# Recognition of a bacterial sulfite reductase by an antibody Fv

The target is a bacterial sulfite reductase sequence, possibly a single domain of the protein. Its site combines helices bearing charged and nonpolar side chains, strands with aromatic residues, and a small loop of alanine and glycine.

Target sequence: MADKMSVEAIADAMFNIVKQYAGKKRYKAGDLTKEILSTYGDKVDKQDCKTAIRTLMDSGRCIYGYAGGSFIALPGTEGAAKG

Starting antibody Fv: VH: QVQLVQSGAEVKKPGSSVKVSCKASGYTDPYPDISWVRQAPGQGLEWMGRIILVIDTANYAQKFQGRVTITADKSTSTAYMELSSLRSEDTAVYYCARSDMLDLDVSDFGYWGQGTTVTVSS VL: QSVLTQPPSASGTPGQRVTISCSGSSSNIGSYDVNWYQQLPGTAPKLLIYDNDNRPRGVPDRFSGSKSGTSASLAISGLQSEDEADYYCAAWDDSLEADVFGGGIKLTVL

In silico complex, binder last:
Amino acid sequence: MADKMSVEAIADAMFNIVKQYAGKKRYKAGDLTKEILSTYGDKVDKQDCKTAIRTLMDSGRCIYGYAGGSFIALPGTEGAAKG
Amino acid sequence: QVQLVQSGAEVKKPGSSVKVSCKASGYTDPYPDISWVRQAPGQGLEWMGRIILVIDTANYAQKFQGRVTITADKSTSTAYMELSSLRSEDTAVYYCARSDMLDLDVSDFGYWGQGTTVTVSS
Amino acid sequence: QSVLTQPPSASGTPGQRVTISCSGSSSNIGSYDVNWYQQLPGTAPKLLIYDNDNRPRGVPDRFSGSKSGTSASLAISGLQSEDEADYYCAAWDDSLEADVFGGGIKLTVL
Repeated sequence: MADKMSVEAIADAMFNIVKQYAGKKRYKAGDLTKEILSTYGDKVDKQDCKTAIRTLMDSGRCIYGYAGGSFIALPGTEGAAKG
Repeated sequence: QVQLVQSGAEVKKPGSSVKVSCKASGYTDPYPDISWVRQAPGQGLEWMGRIILVIDTANYAQKFQGRVTITADKSTSTAYMELSSLRSEDTAVYYCARSDMLDLDVSDFGYWGQGTTVTVSS
Repeated sequence: QSVLTQPPSASGTPGQRVTISCSGSSSNIGSYDVNWYQQLPGTAPKLLIYDNDNRPRGVPDRFSGSKSGTSASLAISGLQSEDEADYYCAAWDDSLEADVFGGGIKLTVL
């Protein structure tokens, strides 16, 4: 069994996806989780992904934006990705 | 699992205000957005606004700007919608609706409260 | 009138396939995903289809959604009497800076 990623490492990976695609693609929590599960396989699970998203929100590194649904965004970009 | 329970029916006079509550249980996402949607008798659904809990920021449909206030109390898992300067045309059923961003099989407006009837008459 | 146009009614018989349309513009359906809601008489709306064509947990696979350009469709195959309800499409609209719902369509099962 592969070594598990820490919640902090998962949160950093999610943050990097959000940052990389800011202004290009809106990521809902489900989309981020699917991307992480696909990329890291047995190193991650859904519960750790949920915890990582919570960590991003609690720390203020990410916030929910809203445009045709709630999505995970960088602070100050929550309304910018209109298309 | 997720359940949204709203406060009871209200009868109000024109010019007064109403505050409707929406308490969540079975909740897995600590930071949902919570929307309020109303439905006048025999009419369709009308979005009033939302609150994003993590930043405590609300946005309102222009029609309701200045009359509606949406707030939340994270410690009790309860959202509130207050509508002021009530008129007879505000008679409607008021629903809260929210996402559970951590439920991968559900999107926005995936969970709805039972509705709160507000009747505005003299 | 909503900026999302739905026919006011539709009908079908048990076992038939029914298609329900929703017409919008580039400021809403053309730019944003469409959700569909079922509302049984006297009840709150229920999410039926999200992000154009996804079914939430517990929604039968006889319900399907699609989107093309500025229009969306909900298809119901194997129509059943319990499908008699109001159906709403919904999307974000840039011009209104709001979610918008179609006017709703009453589906009657004969």

All structures and effects on binding described here are computed predictions, not measurements. Numbering runs sequentially along each chain. Antibody residues are labelled heavy-chain or light-chain, and the rest belong to the target.

## The loop and the adjoining strands

The first variant combines light-chain W92Y and light-chain A98G, and predicted affinity increases. In CDR-L3, the tyrosine lies against target Y66, A67 and G68 just as the tryptophan does, so a smaller ring appears sufficient to cover this loop. Light-chain position 98 has no lasting contact with either residue in place. Elsewhere, light-chain D33 gains a salt bridge to K28. Both swaps are carried forward in the running best.

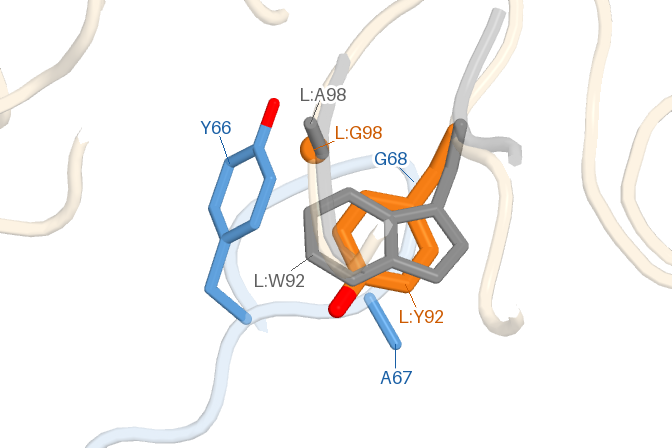
Light-chain W92Y and A98G are shown with target Y66, A67 and G68, with old side chains gray, new ones orange and target residues blue. These views use one predicted model apiece and draw its polar contacts as dashes; a bond that most other predictions lack is treated as absent in the text.

Heavy-chain P32S with heavy-chain M101L gives a large predicted gain. The methionine in CDR-H3 rests on M57, Y64, S70 and I72, and the leucine keeps these partners while adding A29 and F71. Its branched shape plausibly fits this largely nonpolar patch between helices and strands more closely.

In CDR-H1, the serine only grazes Y64, where proline has no stable contact, but it may let the backbone settle differently. Nearby, heavy-chain D29 gains a salt bridge to R54 and heavy-chain Y31 a hydrogen bond to the D58 backbone, while heavy-chain D33 loses its bond to S70. Neither swap can take sole credit, and both join the running best.

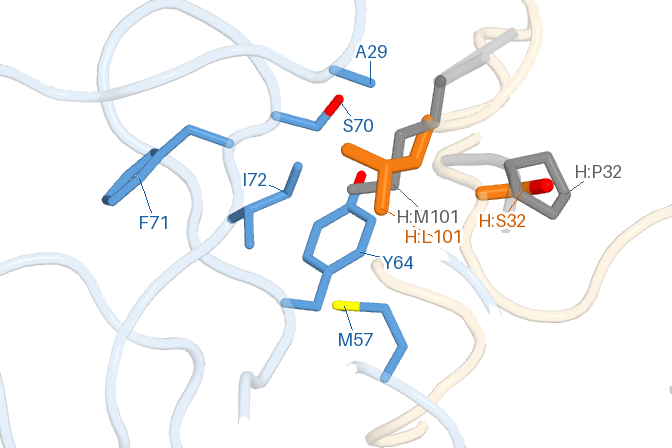
Heavy-chain M101L and P32S appear with target A29, M57, Y64, S70, F71 and I72.

A variant with heavy-chain L101F and light-chain Y32N is far inferior by the score, and both swaps are dropped. Phenylalanine retains the leucine's partners and also reaches I53, but a rigid ring can touch more residues while fitting them less well. The asparagine merely brushes A67 and G68, which the tyrosine covers. Either crowding or lost coverage could be responsible.

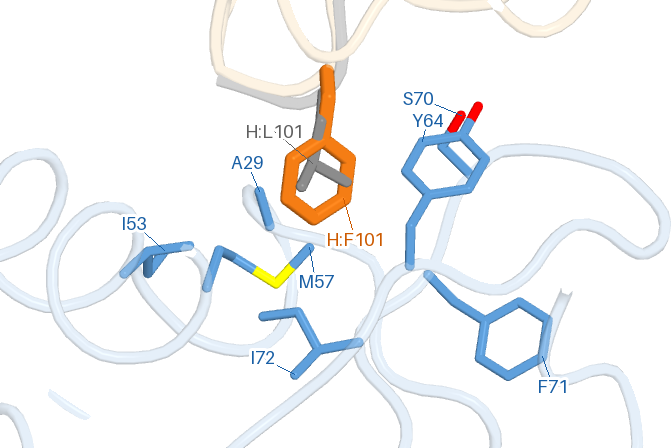
Heavy-chain L101F is drawn among target A29, I53, M57, Y64, S70, F71 and I72.

## The helical face and its surroundings

With heavy-chain L102I and light-chain Y32W, predicted affinity decreases and the running best stands. Isoleucine adds K50 to the leucine's contacts with I53 and R54, and tryptophan adds R26 to the tyrosine's contacts with A67 and G68. These additions do not explain the result, although the disappearance of a hydrogen bond from heavy-chain D108 to Y66 may contribute.

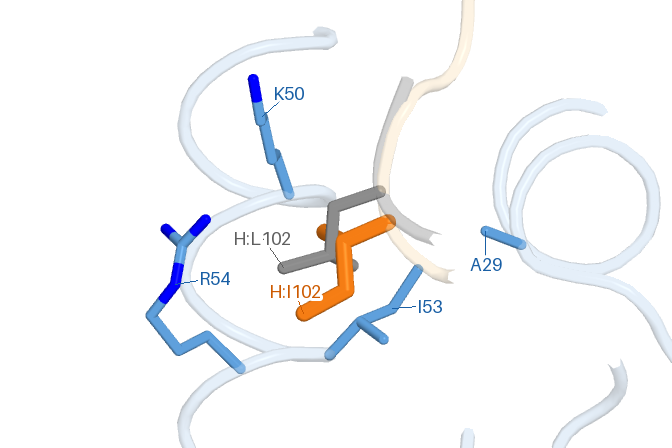
Heavy-chain L102I is shown beside target A29, K50, I53 and R54.

Pairing heavy-chain D29I with light-chain D33S brings a predicted loss, and neither is kept. Each swap removes a salt bridge, the first to R54 and the second to K28. The isoleucine finds no steady partner, and the serine only skims G68. Other contacts rearrange, with heavy-chain L104 leaving T33 and heavy-chain D108 losing its bond to Y66. Acidic groups probably suit these basic surroundings better than neutral ones.

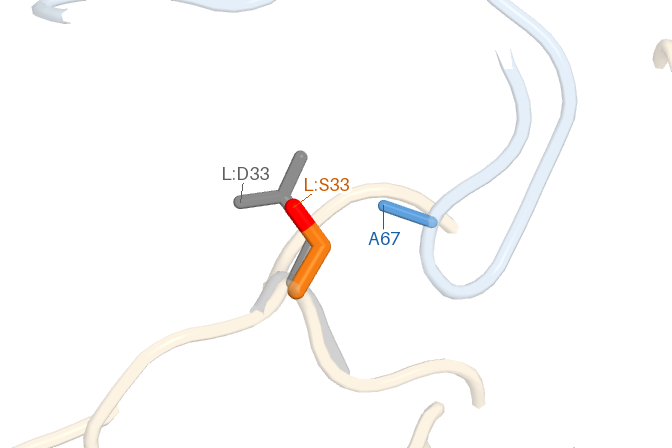
Light-chain D33S is shown near target A67, with the old binder laid onto the new pose.

Heavy-chain Y31F and heavy-chain R50Y together produce a large predicted loss and are set aside. Heavy-chain Y31 lies on M57 and Y64 and hydrogen-bonds to both the side chain and backbone of D58. Phenylalanine, lacking the hydroxyl, holds no stable contact. At heavy-chain position 50, tyrosine still touches Y66 but lacks the arginine's hydrogen bond to it. The pose also shifts, bringing light-chain D51 near the like-charged target D31. The lost polar bonds may help fix the antibody's orientation.

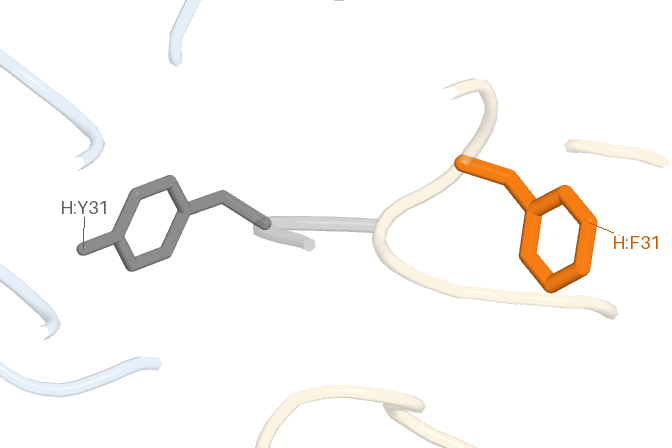
Heavy-chain Y31F is shown with the old binder laid onto the new pose and no target residue close enough to draw.

Heavy-chain V106K with light-chain G98A leaves predicted affinity essentially unchanged, so the running best is retained. Neither position engages the target consistently, before or after. Since the alanine returns without evident cost, light-chain W92Y may be the more useful half of the first variant, though the accompanying lysine prevents a clean comparison.

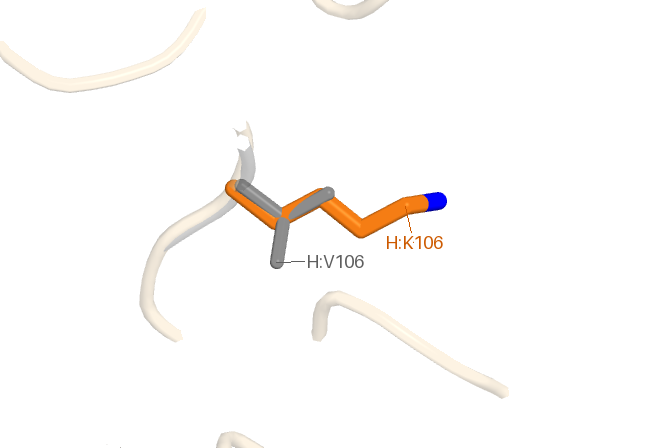
Heavy-chain V106K is shown with no target residue within drawing range.

## Around the strand tyrosines

When heavy-chain S32R accompanies heavy-chain I52V, predicted affinity decreases sharply, and the pair is discarded. The isoleucine in CDR-H2 spans Y64 and Y66, whereas valine, one carbon smaller, reaches only Y64. The arginine makes the same glancing contact with Y64 as the serine. Reduced packing may matter, as may the added bulk and charge, but the contacts alone hardly account for so large an effect.

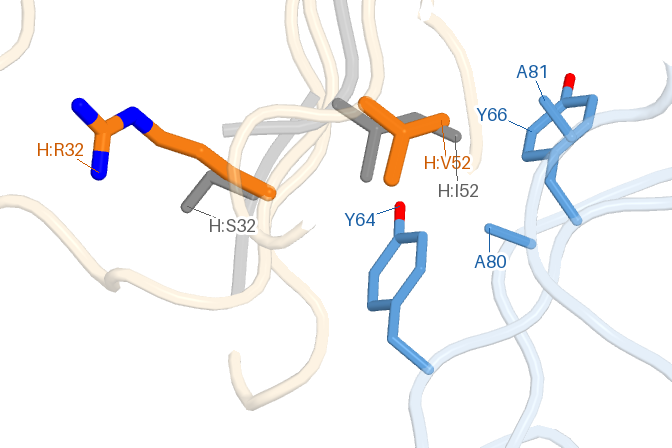
Heavy-chain I52V and S32R appear with target Y64, Y66, A80 and A81.

The variant carrying heavy-chain Y31R and heavy-chain I55M is about level with the running best and does not replace it. Arginine preserves the packing on M57 and Y64 and meets D58 through a salt bridge, but sits close to the positive R54. Methionine extends the isoleucine's contact with A81 to Y66 and A80. Meanwhile, heavy-chain D33 and heavy-chain D108 lose their hydrogen bonds to Y64 and Y66, respectively. The changes seem to cancel.

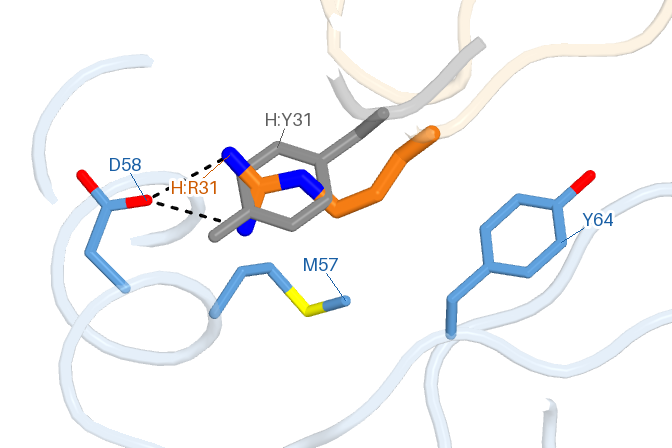
Heavy-chain Y31R is drawn with target M57, D58 and Y64.

## The loop opposite CDR-L1

Combining heavy-chain S32Y and light-chain Y32N gives a variant that is inferior by the score and is not kept. Despite its size, the new heavy-chain tyrosine only grazes Y64, as serine does. The asparagine gives up the ring's contact with A67 and G68, and heavy-chain L104 parts from K50. Alanine and glycine leave the backbone accessible, which may be why a flat ring suits this loop.

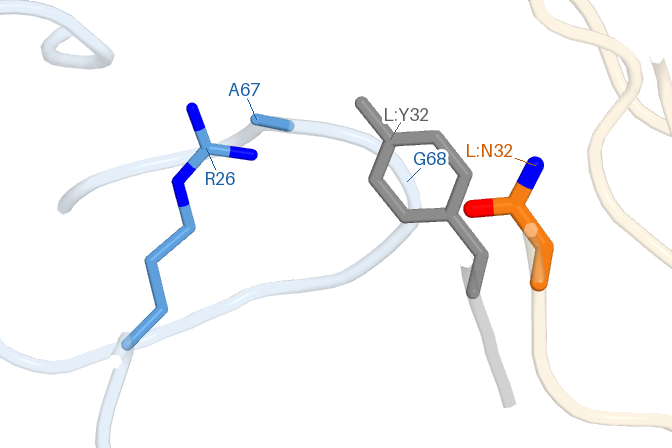
Light-chain Y32N is shown with target R26, A67 and G68.

Heavy-chain S32G with light-chain Y32F makes no appreciable predicted difference, and the running best stays. Phenylalanine covers A67 and G68 as tyrosine does, suggesting that the ring matters more here than its hydroxyl. Glycine, like serine, scarcely meets Y64. Heavy-chain D29 loses its salt bridge to R54, perhaps offset as heavy-chain Y31 settles against R54 and heavy-chain D33 bonds to S70.

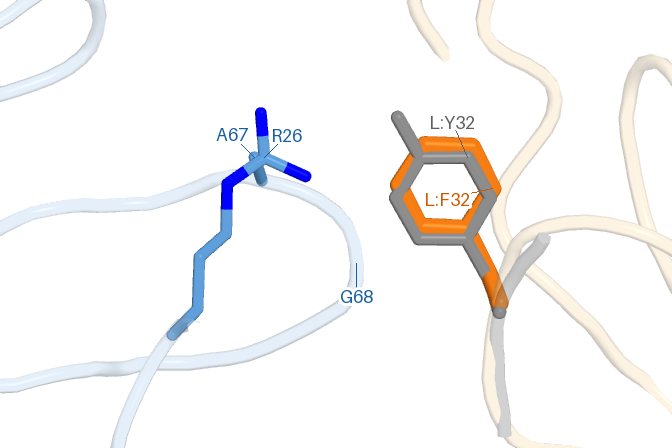
Light-chain Y32F appears beside target R26, A67 and G68.

For light-chain Y32N with light-chain N54E, the result is a predicted loss, so neither swap is adopted. The new asparagine trades packing on A67 and G68 for a hydrogen bond to R26. In CDR-L2, the glutamate turns a faint contact with K34 into a salt bridge. These polar interactions, which must compete with water, apparently fail to make up for the missing ring.

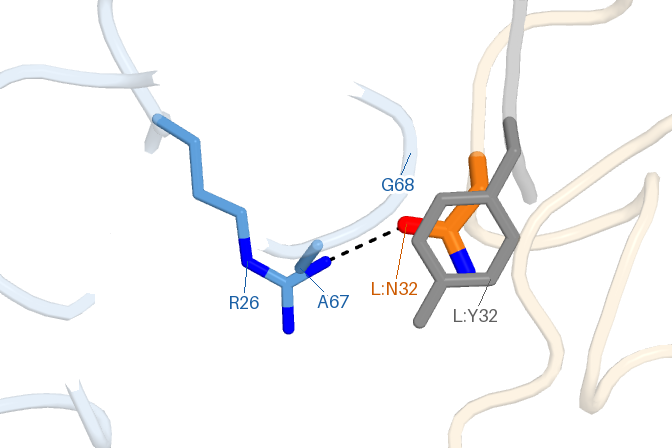
Target R26, A67 and G68 are drawn around light-chain Y32N.

## The patch beneath CDR-H3

With heavy-chain Y27R and heavy-chain L101V, predicted affinity decreases, leaving the running best in place. The arginine forfeits the tyrosine's hydrogen bond to R54 and finds no lasting substitute. Valine keeps Y64 and S70 but no longer reaches A29, M57, F71 or I72, and heavy-chain Y31 also leaves Y64. Valine seems too short for the patch, although either swap could carry the cost.

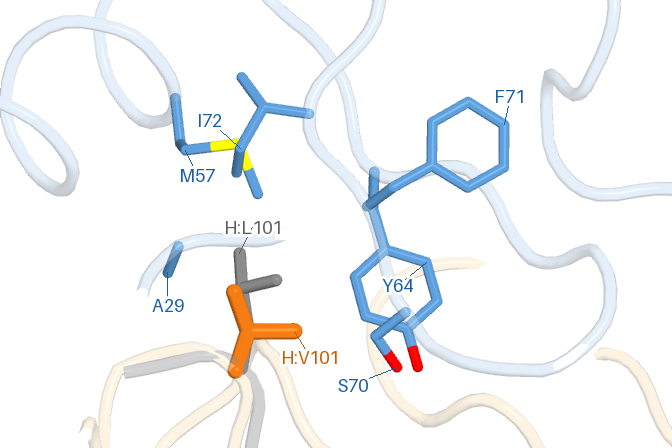
Heavy-chain L101V is shown with target A29, M57, Y64, S70, F71 and I72.

Heavy-chain R50F plus heavy-chain L101D is far inferior by the score and is not carried forward. Phenylalanine stays against Y66, but its ring cannot supply the arginine's hydrogen bond. Aspartate abandons all of the leucine's packing, making only a bond between its backbone and that of G30. The antibody shifts, and heavy-chain Y31 loses its hydrogen bonds to D58. The cost of burying a charge among nonpolar groups is a likely contributor.

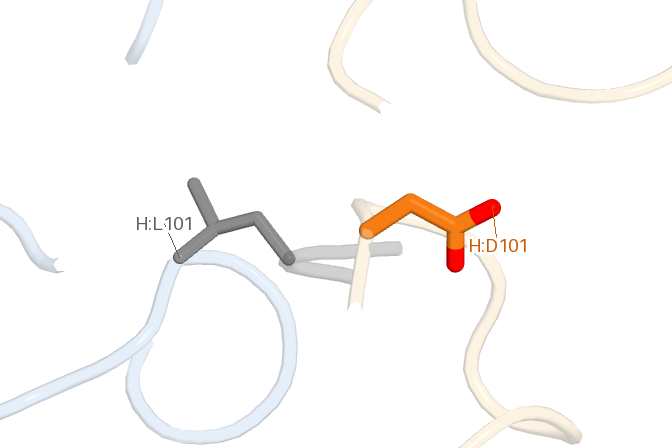
Heavy-chain L101D is shown with the old binder overlaid on the new pose and no target residue near enough to draw.

Heavy-chain L101P and light-chain Y92P yield a large predicted loss, and the running best is unchanged. Of the leucine's partners, the heavy-chain proline keeps only Y64. The light-chain proline touches G68 and G69, where tyrosine covers Y66 and G68. Heavy-chain R50 moves its hydrogen bond from Y66 to the G68 backbone, and heavy-chain L102 leaves I53. Proline's short reach and constrained backbone may disturb both antibody loops.

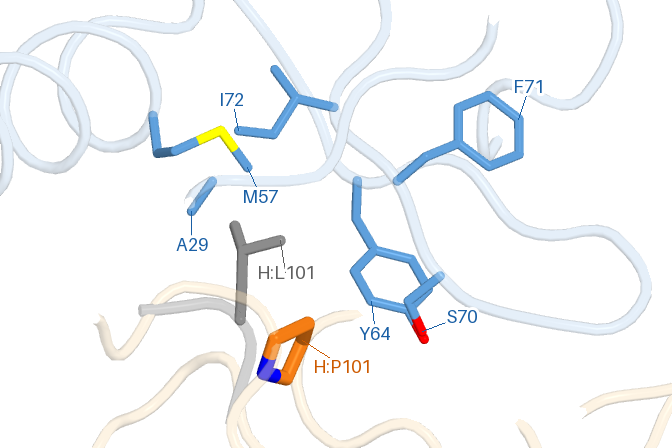
Heavy-chain L101P appears among target A29, M57, Y64, S70, F71 and I72.

In the variant with heavy-chain L101F and light-chain Y32S, predicted affinity decreases steeply, and neither swap is kept. Phenylalanine again adds I53, while serine loses hold of A67 and G68, and heavy-chain Y31 loses its bond to the D58 backbone. Both variants containing heavy-chain F101 fare worse than the others that remove this light-chain ring. That suggests a cost of its own, though the swap is never tested alone.

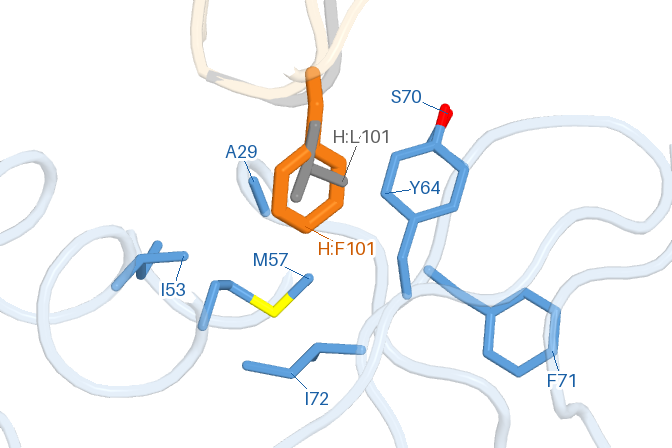
Target A29, I53, M57, Y64, S70, F71 and I72 are shown with heavy-chain L101F.

## The interface as a whole

The best design overall is the second variant, carrying heavy-chain P32S and M101L with light-chain W92Y and A98G. It is far superior to the start by the score, and its interface is predicted with moderate confidence.

Final design: VH: QVQLVQSGAEVKKPGSSVKVSCKASGYTDPYSDISWVRQAPGQGLEWMGRIILVIDTANYAQKFQGRVTITADKSTSTAYMELSSLRSEDTAVYYCARSDLLDLDVSDFGYWGQGTTVTVSS VL: QSVLTQPPSASGTPGQRVTISCSGSSSNIGSYDVNWYQQLPGTAPKLLIYDNDNRPRGVPDRFSGSKSGTSASLAISGLQSEDEADYYCAAYDDSLEGDVFGGGIKLTVL

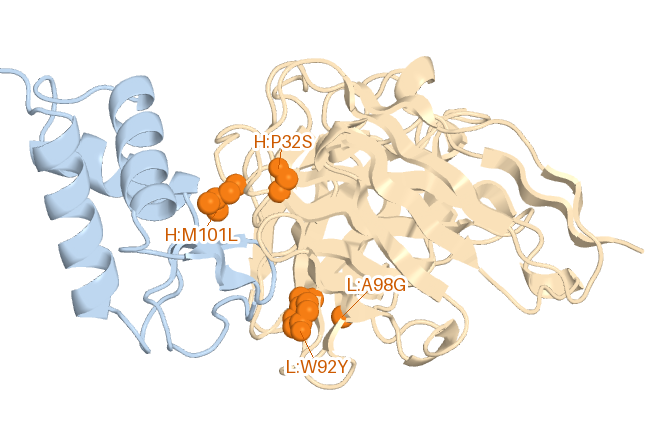
The whole final complex shows the target in pale blue and the binder in pale orange, with side chains that differ from the start as orange spheres.

Because the swaps come in pairs, preferences at single positions remain inferences. The predictions favor leucine at heavy-chain 101, seated on the patch around M57, Y64 and I72. They also favor a tyrosine or phenylalanine ring at light-chain 32 over A67 and G68, with light-chain Y92, heavy-chain I52 and the hydrogen-bonding heavy-chain R50 around Y66. Heavy-chain 31 appears to need a side chain that both packs and bonds to D58, as tyrosine and arginine do. Acidic residues at heavy-chain 29 and light-chain 33 complement R54 and K28.

The predictions argue against short, charged or aromatic replacements at heavy-chain 101, small polar residues at light-chain 32, and aromatic replacements at heavy-chain 50. Added bulk at position 32 of either chain also accompanies predicted losses. They favor side chains matched to this surface in size and polarity over those that simply touch more of it.